The target was a HEAT repeat protein from Lachnospiraceae.

Target sequence (residues cited without a prefix): MFGSKEASEDKLKKMVEKGKWDKLRKQYLDSDKTTQVALAKACAASRNDGSVNILTSLLEVDDVDVKIAAVTSLGEVGDDHVTALIRQLSVKTPADQTELKAAITKALEKIVERA

Starting antibody Fv (heavy chain H: and light chain L:, each numbered sequentially): VH: EVQLVESGGGLVQPGGSLRLSCAASGFTFSKYYMNWVRQAPGKGLEWVGEIKSKAAGYTTHYAESVKGRFTISRDDSKNSLYLQMNSLKTEDTAVYYCARGGFSVNGLELPLWGFDPWGQGTTVTVSS VL: DIVMTQTPLSLSVTPGQPASISCKSSQSFLWRDGSLPLNWVLQKPGQSPQRLIYEASVRASGVPDRFSGSGSGTDFTLKISRVEAEDVGVYYCMQSYDGLTFGQGTKLEIK

This is the structural model for those sequences.
Amino acid sequence: MFGSKEASEDKLKKMVEKGKWDKLRKQYLDSDKTTQVALAKACAASRNDGSVNILTSLLEVDDVDVKIAAVTSLGEVGDDHVTALIRQLSVKTPADQTELKAAITKALEKIVERA
Amino acid sequence: EVQLVESGGGLVQPGGSLRLSCAASGFTFSKYYMNWVRQAPGKGLEWVGEIKSKAAGYTTHYAESVKGRFTISRDDSKNSLYLQMNSLKTEDTAVYYCARGGFSVNGLELPLWGFDPWGQGTTVTVSS
Amino acid sequence: DIVMTQTPLSLSVTPGQPASISCKSSQSFLWRDGSLPLNWVLQKPGQSPQRLIYEASVRASGVPDRFSGSGSGTDFTLKISRVEAEDVGVYYCMQSYDGLTFGQGTKLEIK
Repeated sequence: MFGSKEASEDKLKKMVEKGKWDKLRKQYLDSDKTTQVALAKACAASRNDGSVNILTSLLEVDDVDVKIAAVTSLGEVGDDHVTALIRQLSVKTPADQTELKAAITKALEKIVERA
Repeated sequence: EVQLVESGGGLVQPGGSLRLSCAASGFTFSKYYMNWVRQAPGKGLEWVGEIKSKAAGYTTHYAESVKGRFTISRDDSKNSLYLQMNSLKTEDTAVYYCARGGFSVNGLELPLWGFDPWGQGTTVTVSS
Repeated sequence: DIVMTQTPLSLSVTPGQPASISCKSSQSFLWRDGSLPLNWVLQKPGQSPQRLIYEASVRASGVPDRFSGSGSGTDFTLKISRVEAEDVGVYYCMQSYDGLTFGQGTKLEIK
């Protein structure tokens, strides 16, 4: 998969707001970690399934900062359909990754408040 | 601001009854499990019981020391938690706290939160 | 009921020195998903209890990083790397796996 481009959070946010889901996935989903964090943060700008699908894909990246950004944005835009995935992330999270565990708890709390 | 405020404490004789209230604000009360915890003078914390959310069927659970004498209820339209205490004993003398517990999301219970927040407490004295 | 046993029941610590509190449960508990519903609560003098640590090791919001929790199975530990005057109070461990039970509490004082 080709996702080697770099992009700012502001650029990615504009693409999210315009619904450029195929471009976002093709160009940025498999990019460097800095761009993946920016993509995760940018996806908080839309509740569309396109955003949620990108965010759930980013949860699979083997980088704690990408996971924190993605789960935080899922807390902002996800609904109760993603709670099992977020809980599975908590189970797989080593105990010493306390910042990620805290972000997961906060995301689940935000989802339950909205439901 | 998330807040819990207990009320209804007072002096009561052994064998008597008392009803405590807990007013909640700053969060969606109906989504959360709620708890009562007490602390006898100079003693540690003792869990009294839990009432689950509407989504979990308002199921209640009690510590053995109060089972059959205490009843927890809630009124989600008033953001209020209640503790009905009957057949009171001198051993029930304590400060009573309400505390917000966990919740369930899409059938998954999340017991990992601990209690946050806690109220300021209301004092119950059972004495002849 | 799951019994939670704390040691020591009190300790007196010189400011700046570490402190360690042990909590043992009468049985192991592991939530179906592998998580540990073990919590630490602090009650400062004259105050209501407050959440300190949840999931055995996760600091609650606003808790300084000098506090850490660890453990598994039946053995859990709360550590304070450098005790400060504001840390005085009673520390309780609490399980939330099956009902809820507290340890007896550990009083922390400053020498």

Every structure and outcome here reflects how a prediction model saw the interface, and none was measured in a lab.

## Mutant 1

H:V105L + H:W113F ranked higher than the starting design. Both positions lay in CDR-H3. H:Val105 had rested against Thr83 and Val112, and the longer leucine also reached Asp80 and Ile111. H:Phe113 kept the tryptophan's packing against Thr105 but let go of Glu109. Elsewhere, L:Glu55 lost its salt bridge to Lys101, and L:Ser57 its hydrogen bond to the Ala95 backbone. Fuller packing by the leucine may have outweighed those losses, though neither edit was tried alone. Both were carried forward into the running best.

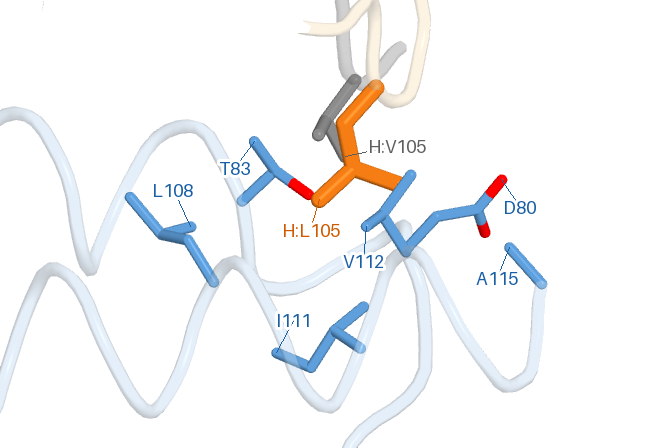
H:V105L beside Asp80, Thr83, Leu108, Ile111, Val112 and Ala115, with the old side chain gray, the new one orange and the target blue. Only one of the repeated predictions is pictured each time, with dashes for its possible hydrogen bonds; only those that persist from model to model count as bonds in the text.

## Mutant 2

H:F113S was inferior to the running best by the score. The phenyl ring had lain against Thr105, whereas serine only grazed Thr105 and Glu109. The hydrogen bonds from L:Tyr54 to Thr105 and from L:Ser35 to Arg87 also disappeared. Serine was probably too small to fill this space and support its neighbours, and some new packing elsewhere did not compensate. Phenylalanine stayed.

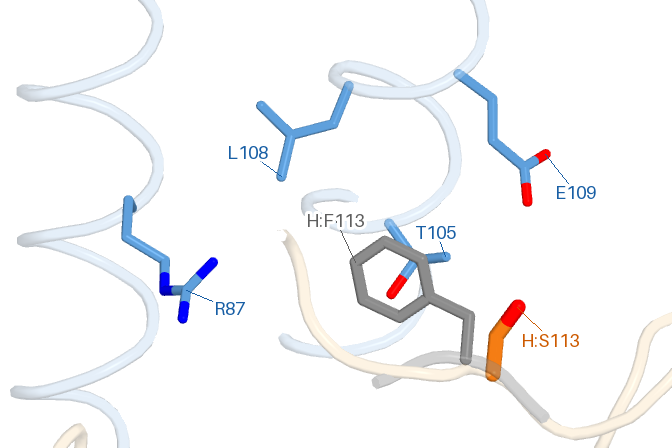
H:F113S with target residues Arg87, Thr105, Leu108 and Glu109.

## Mutant 3

H:S104T ranked higher and became the running best. This CDR-H3 residue made only glancing contact with Val112 before and after, so the contacts did not explain the gain. A beta-branched side chain might have steadied the loop between H:Phe103 and H:Leu105, but that is conjecture.

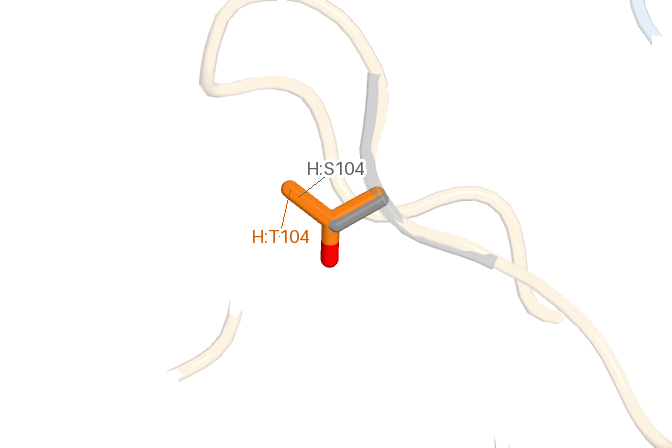
H:S104T, with no target residue near enough to draw.

## Mutant 4

H:L105I + L:Y54H ranked far lower, and neither edit was kept. Isoleucine held on to Thr83 and Val112 and picked up the target's Leu108, but no longer reached Asp80 or Ile111. In the light-chain framework, histidine still leaned on Thr105 without the hydrogen bond that L:Tyr54 had made. Branching closer to the backbone, loss of the tyrosine hydroxyl, or both could have been responsible.

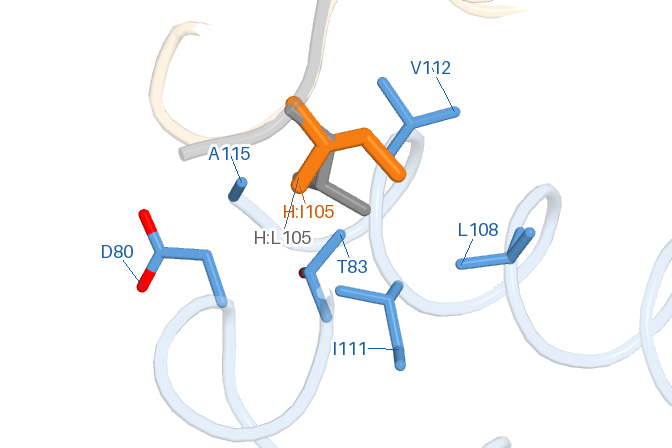
H:L105I among target residues Asp80, Thr83, Leu108, Ile111, Val112 and Ala115.

## Mutant 5

By the score, H:L110I + L:S35G was superior, and the pair joined the running best. In CDR-H3, isoleucine lay against Arg87 as leucine had. In CDR-L1, glycine gave up the serine's hydrogen bond to that arginine. Further off, H:Phe113 gained contact with the target's Leu108, H:Lys31 exchanged packing against Val112 for a hydrogen bond to its backbone, and L:Asp33 lost touch with Val91. The benefit may have come from this resettling of the interface, but it could not be assigned to either edit.

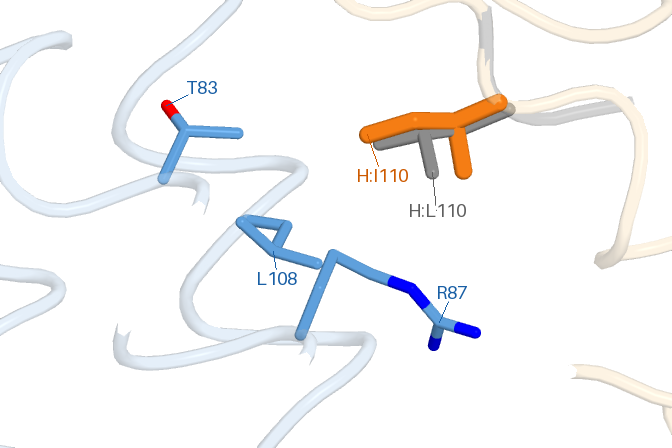
H:L110I next to target residues Thr83, Arg87 and Leu108.

## Mutant 6

H:Y32I + H:R100Q ranked far below the running best and was dropped. H:Tyr32, in CDR-H1, had covered Val112 and Glu113 and hydrogen-bonded to the glutamate, while H:Arg100 in CDR-H3 had no consistent target contact. The mutant could not be placed reliably on the target, leaving no new contacts to read. Isoleucine lacks both the ring and the hydroxyl, a plausible cause, although the arginine might also have supported its loop.

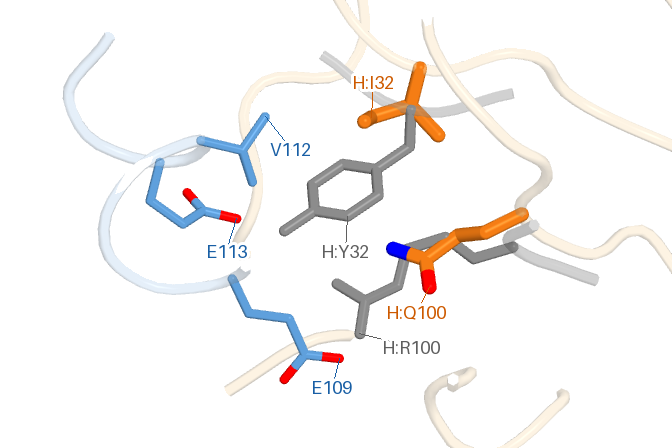
H:Y32I + H:R100Q laid onto the earlier design's pose, with Glu109, Val112 and Glu113.

## Mutant 7

H:F103V + L:P37F proved greatly inferior by the score, so the running best stood. H:Phe103 in CDR-H3 had spanned Leu108, Glu109 and Val112 along a target helix, and L:Pro37 in CDR-L1 had made no lasting contact. The mutant's docking was uncertain. Valine may have been too short to cover that helical face, or replacing proline with a bulky ring may have distorted CDR-L1.

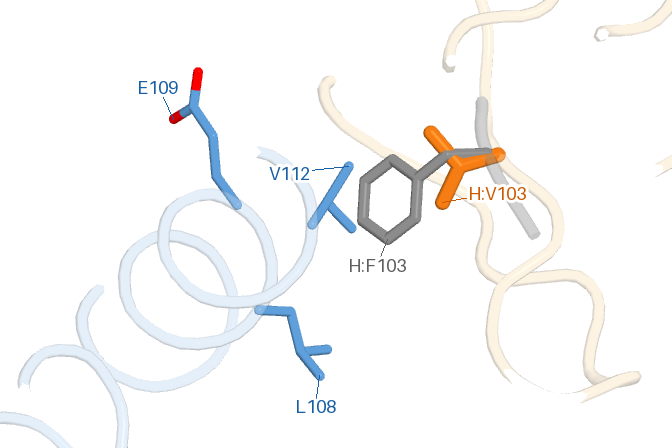
H:F103V facing target residues Leu108, Glu109 and Val112.

## Mutant 8

With H:T104F + H:L112Q, the design ranked much lower, and both edits were discarded. These CDR-H3 positions hardly met the target: H:Phe104 brushed Val112 as threonine had, and H:Gln112 skimmed Glu109 where leucine had skimmed Arg87. The losses appeared elsewhere, in the hydrogen bond from H:Lys31 to Val112 and the packing of H:Tyr32 against Val112 and H:Phe113 against Leu108. That pattern suggested an indirect effect of one or both edits on loop shape.

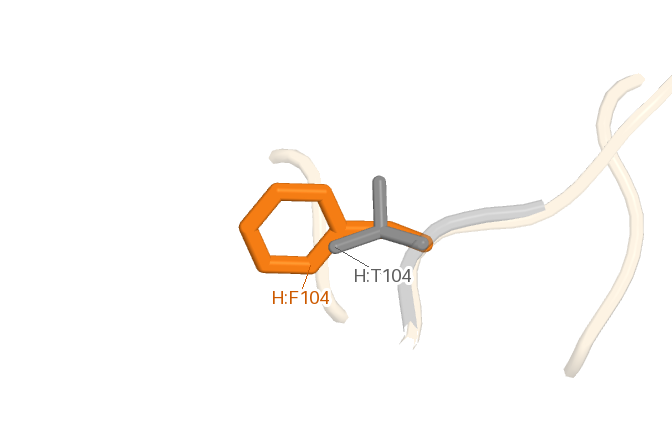
H:T104F, with no target residue within drawing distance.

## Mutant 9

H:F27N + H:N106E ranked lower and was not retained. H:Asn106 in CDR-H3 had sat against Asp80, and glutamate kept that contact while bringing like charges together. In CDR-H1, H:Asn27 lost the phenylalanine's faint contact with Glu113, and neighbouring H:Thr28 now rested against Glu113 without hydrogen-bonding to it. Charge repulsion and a loosened CDR-H1 were both credible explanations.

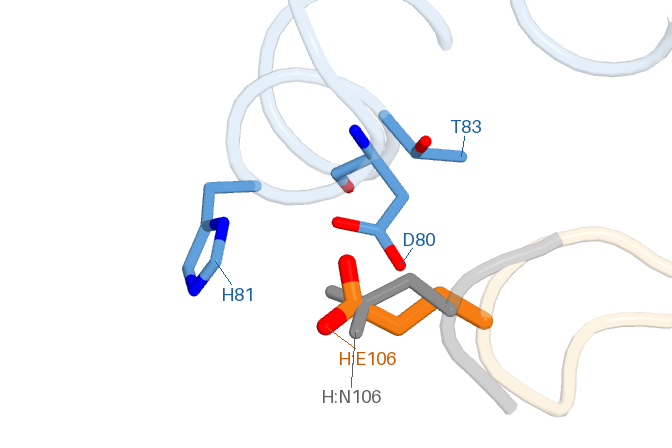
H:N106E near Asp80, His81 and Thr83.

## Mutant 10

L:L100V ranked about level with the running best. Neither leucine nor valine at this CDR-L3 position engaged the target consistently, which probably explained why a conservative change mattered so little. Leucine was retained.

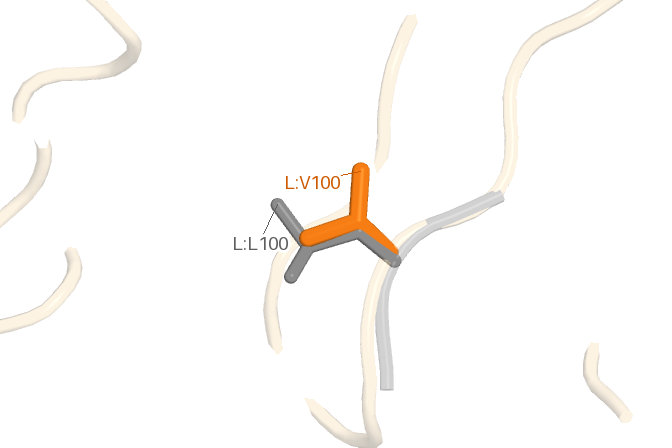
L:L100V, with no target residue close enough to appear.

## Mutant 11

L:G34W was inferior by the score. Glycine in CDR-L1 had only just reached Val91, whereas tryptophan spread over Arg87, Ser90 and Leu108 of the target. Meanwhile H:Leu108 came away from Ala84, H:Tyr32 from Val112, and H:Lys31 lost its bond to the Val112 backbone. The indole seemed to gain its contacts at the expense of the heavy chain's fit, and glycine stayed.

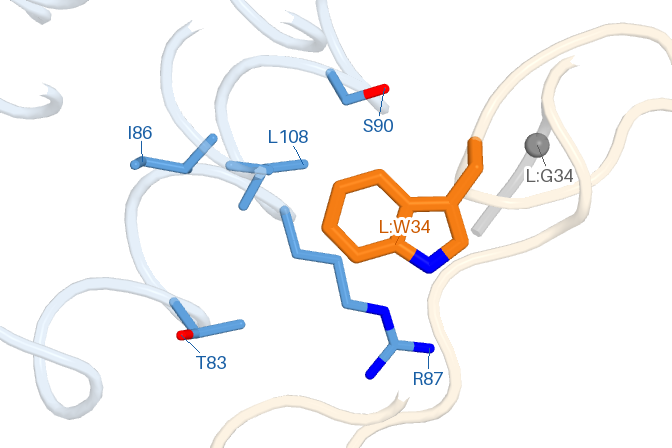
L:G34W, with the old binder laid onto the new pose, beside target residues Thr83, Ile86, Arg87, Ser90 and Leu108.

## Mutant 12

H:Y32A ranked far lower and was set aside. Alanine removed the ring that had covered Val112 and Glu113, along with the hydrogen bond to Glu113, and no trustworthy binding arrangement emerged. As a lone edit, it gave direct evidence that the predicted interface depended on this tyrosine.

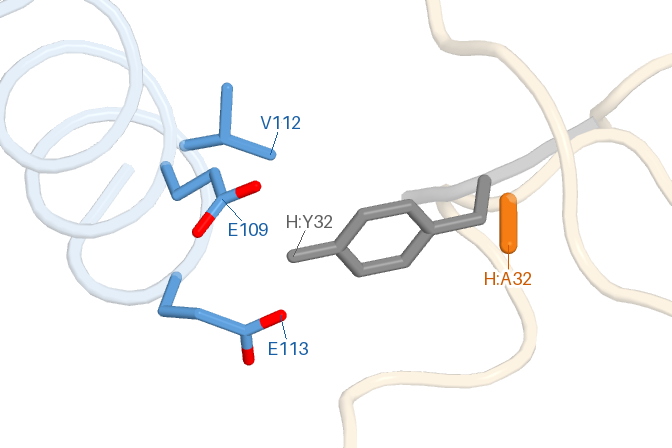
H:Y32A opposite Glu109, Val112 and Glu113.

## Mutant 13

H:L105H + L:S57K was far inferior by the score and went no further. H:Leu105 had nestled among Asp80, Thr83, Ile111 and Val112, while L:Ser57 in CDR-L2 lay at the fringe of Ala95, Thr98 and Lys101. The mutant's position on the target was unresolved. A polar imidazole may have suited the partly hydrophobic leucine site poorly, and the new lysine could have been repelled by Lys101.

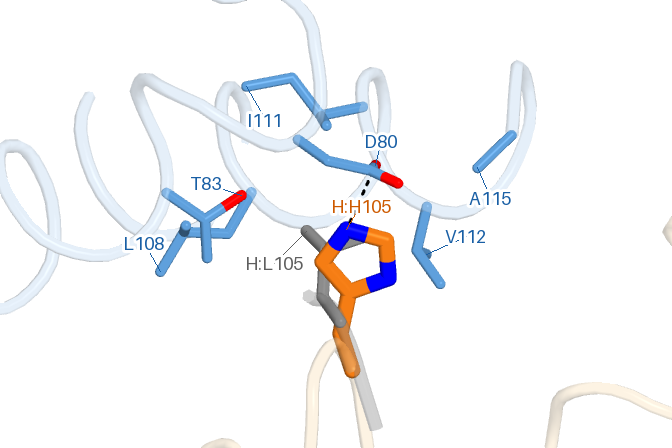
H:L105H with target residues Asp80, Thr83, Leu108, Ile111, Val112 and Ala115.

## Mutant 14

H:K31D + L:E55D ranked much lower, leaving the running best unchanged. H:Lys31 in CDR-H1 had hydrogen-bonded to the backbone of Val112 and Ala115, and L:Glu55 in CDR-L2 had formed a salt bridge with Arg87. The complex was too uncertain to interpret. Exposed carbonyls at a helix's C-terminal end generally favour lysine over aspartate, and the shorter L:Asp55 may have struggled to reach Arg87. Either could have accounted for the fall.

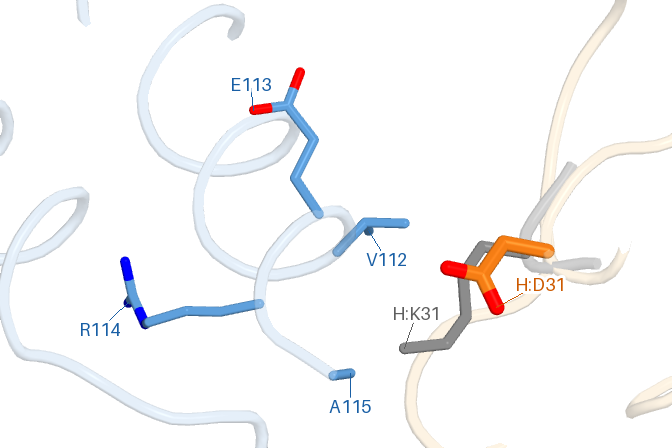
H:K31D alongside Val112, Glu113, Arg114 and Ala115.

## Mutant 15

L:V58Y came out far inferior by the score, and valine was kept. This CDR-L2 valine had fitted against Lys101 and Ala102. Tyrosine left Ala102, contacted Ala95, Thr98 and Lys101, and hydrogen-bonded to the Thr93 backbone. Lys101 also gained packing from L:Tyr54 and a salt bridge from L:Glu55, while H:Tyr32 slipped off Val112. The contacts did not readily explain so large a drop, though the bigger ring may have shifted how the antibody sat.

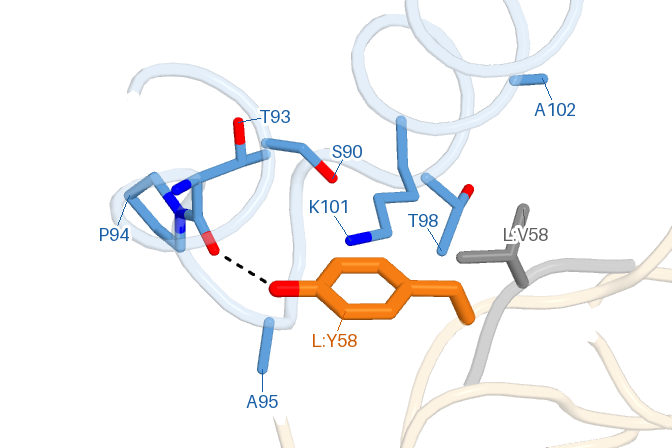
L:V58Y amid Ser90, Thr93, Pro94, Ala95, Thr98, Lys101 and Ala102.

## Mutant 16

H:Y32R + L:S57R ranked lower and was not carried forward. H:Arg32 traded the tyrosine's contacts with Val112 and Glu113 for a salt bridge to Glu109, and H:Lys31 lost its bond to Val112. L:Arg57 settled against Ala95, which serine had only brushed. The decline was milder than in the mutants carrying H:Ile32 or H:Ala32, perhaps because the salt bridge partly compensated, although the second edit clouded the comparison.

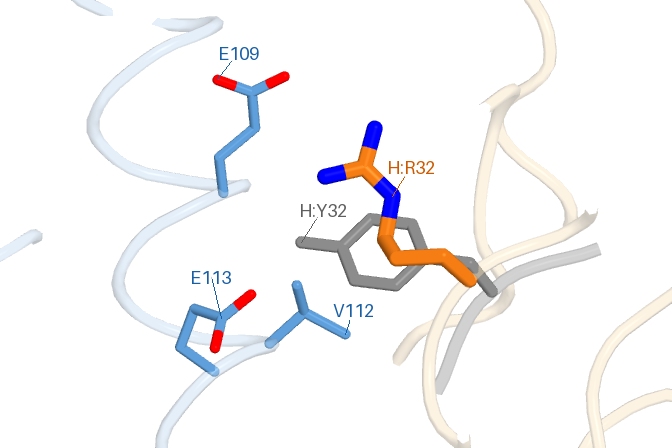
H:Y32R beside Glu109, Val112 and Glu113.

## The overall best and what the target wants

Mutant 5 was the overall best, ranking far higher than the start, with a confidently predicted interface. It carried H:S104T + H:V105L + H:L110I + H:W113F + L:S35G.

Final sequence: VH: EVQLVESGGGLVQPGGSLRLSCAASGFTFSKYYMNWVRQAPGKGLEWVGEIKSKAAGYTTHYAESVKGRFTISRDDSKNSLYLQMNSLKTEDTAVYYCARGGFTLNGLEIPLFGFDPWGQGTTVTVSS VL: DIVMTQTPLSLSVTPGQPASISCKSSQSFLWRDGGLPLNWVLQKPGQSPQRLIYEASVRASGVPDRFSGSGSGTDFTLKISRVEAEDVGVYYCMQSYDGLTFGQGTKLEIK

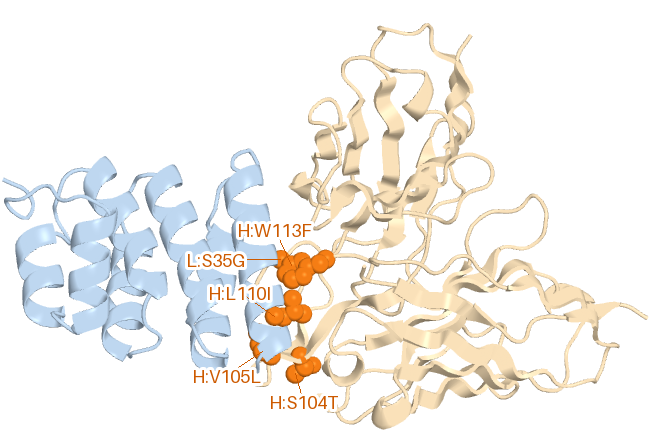
The whole final complex, with the target pale blue, the binder pale orange and side chains that differ from the start as orange spheres.

The predictions favoured a hydrophobic CDR-H3 laid across the target's helices: aromatic H:Phe103 over Leu108, Glu109 and Val112, aliphatic H:Leu105 reaching Asp80 and Ile111, H:Ile110 against Arg87, and a ring at H:113 over Thr105. Threonine was preferred to serine at H:104, despite scarcely meeting the target.

Around that core, the clearest preference was for H:Tyr32 at Val112 and Glu113, and for compact L:Val58 at Lys101 and Ala102. The favoured design also offered hydrogen-bond donors from H:Thr28 and H:Lys31 to the target's C-terminal end and from L:Tyr54 to Thr105, with acidic L:Asp33 and L:Glu55 paired to Arg87. Support for these polar choices, as for H:Phe103, H:Leu105 and H:Ile110, came only from contacts or paired edits.

The predictions argued against shrinking H:Tyr32 or H:Phe113, against bulky aromatics at L:34 or L:58, and, less certainly, against an acid beside Asp80. Added contacts did not pay when they came with a loosening of the heavy chain's modelled hold around Val112.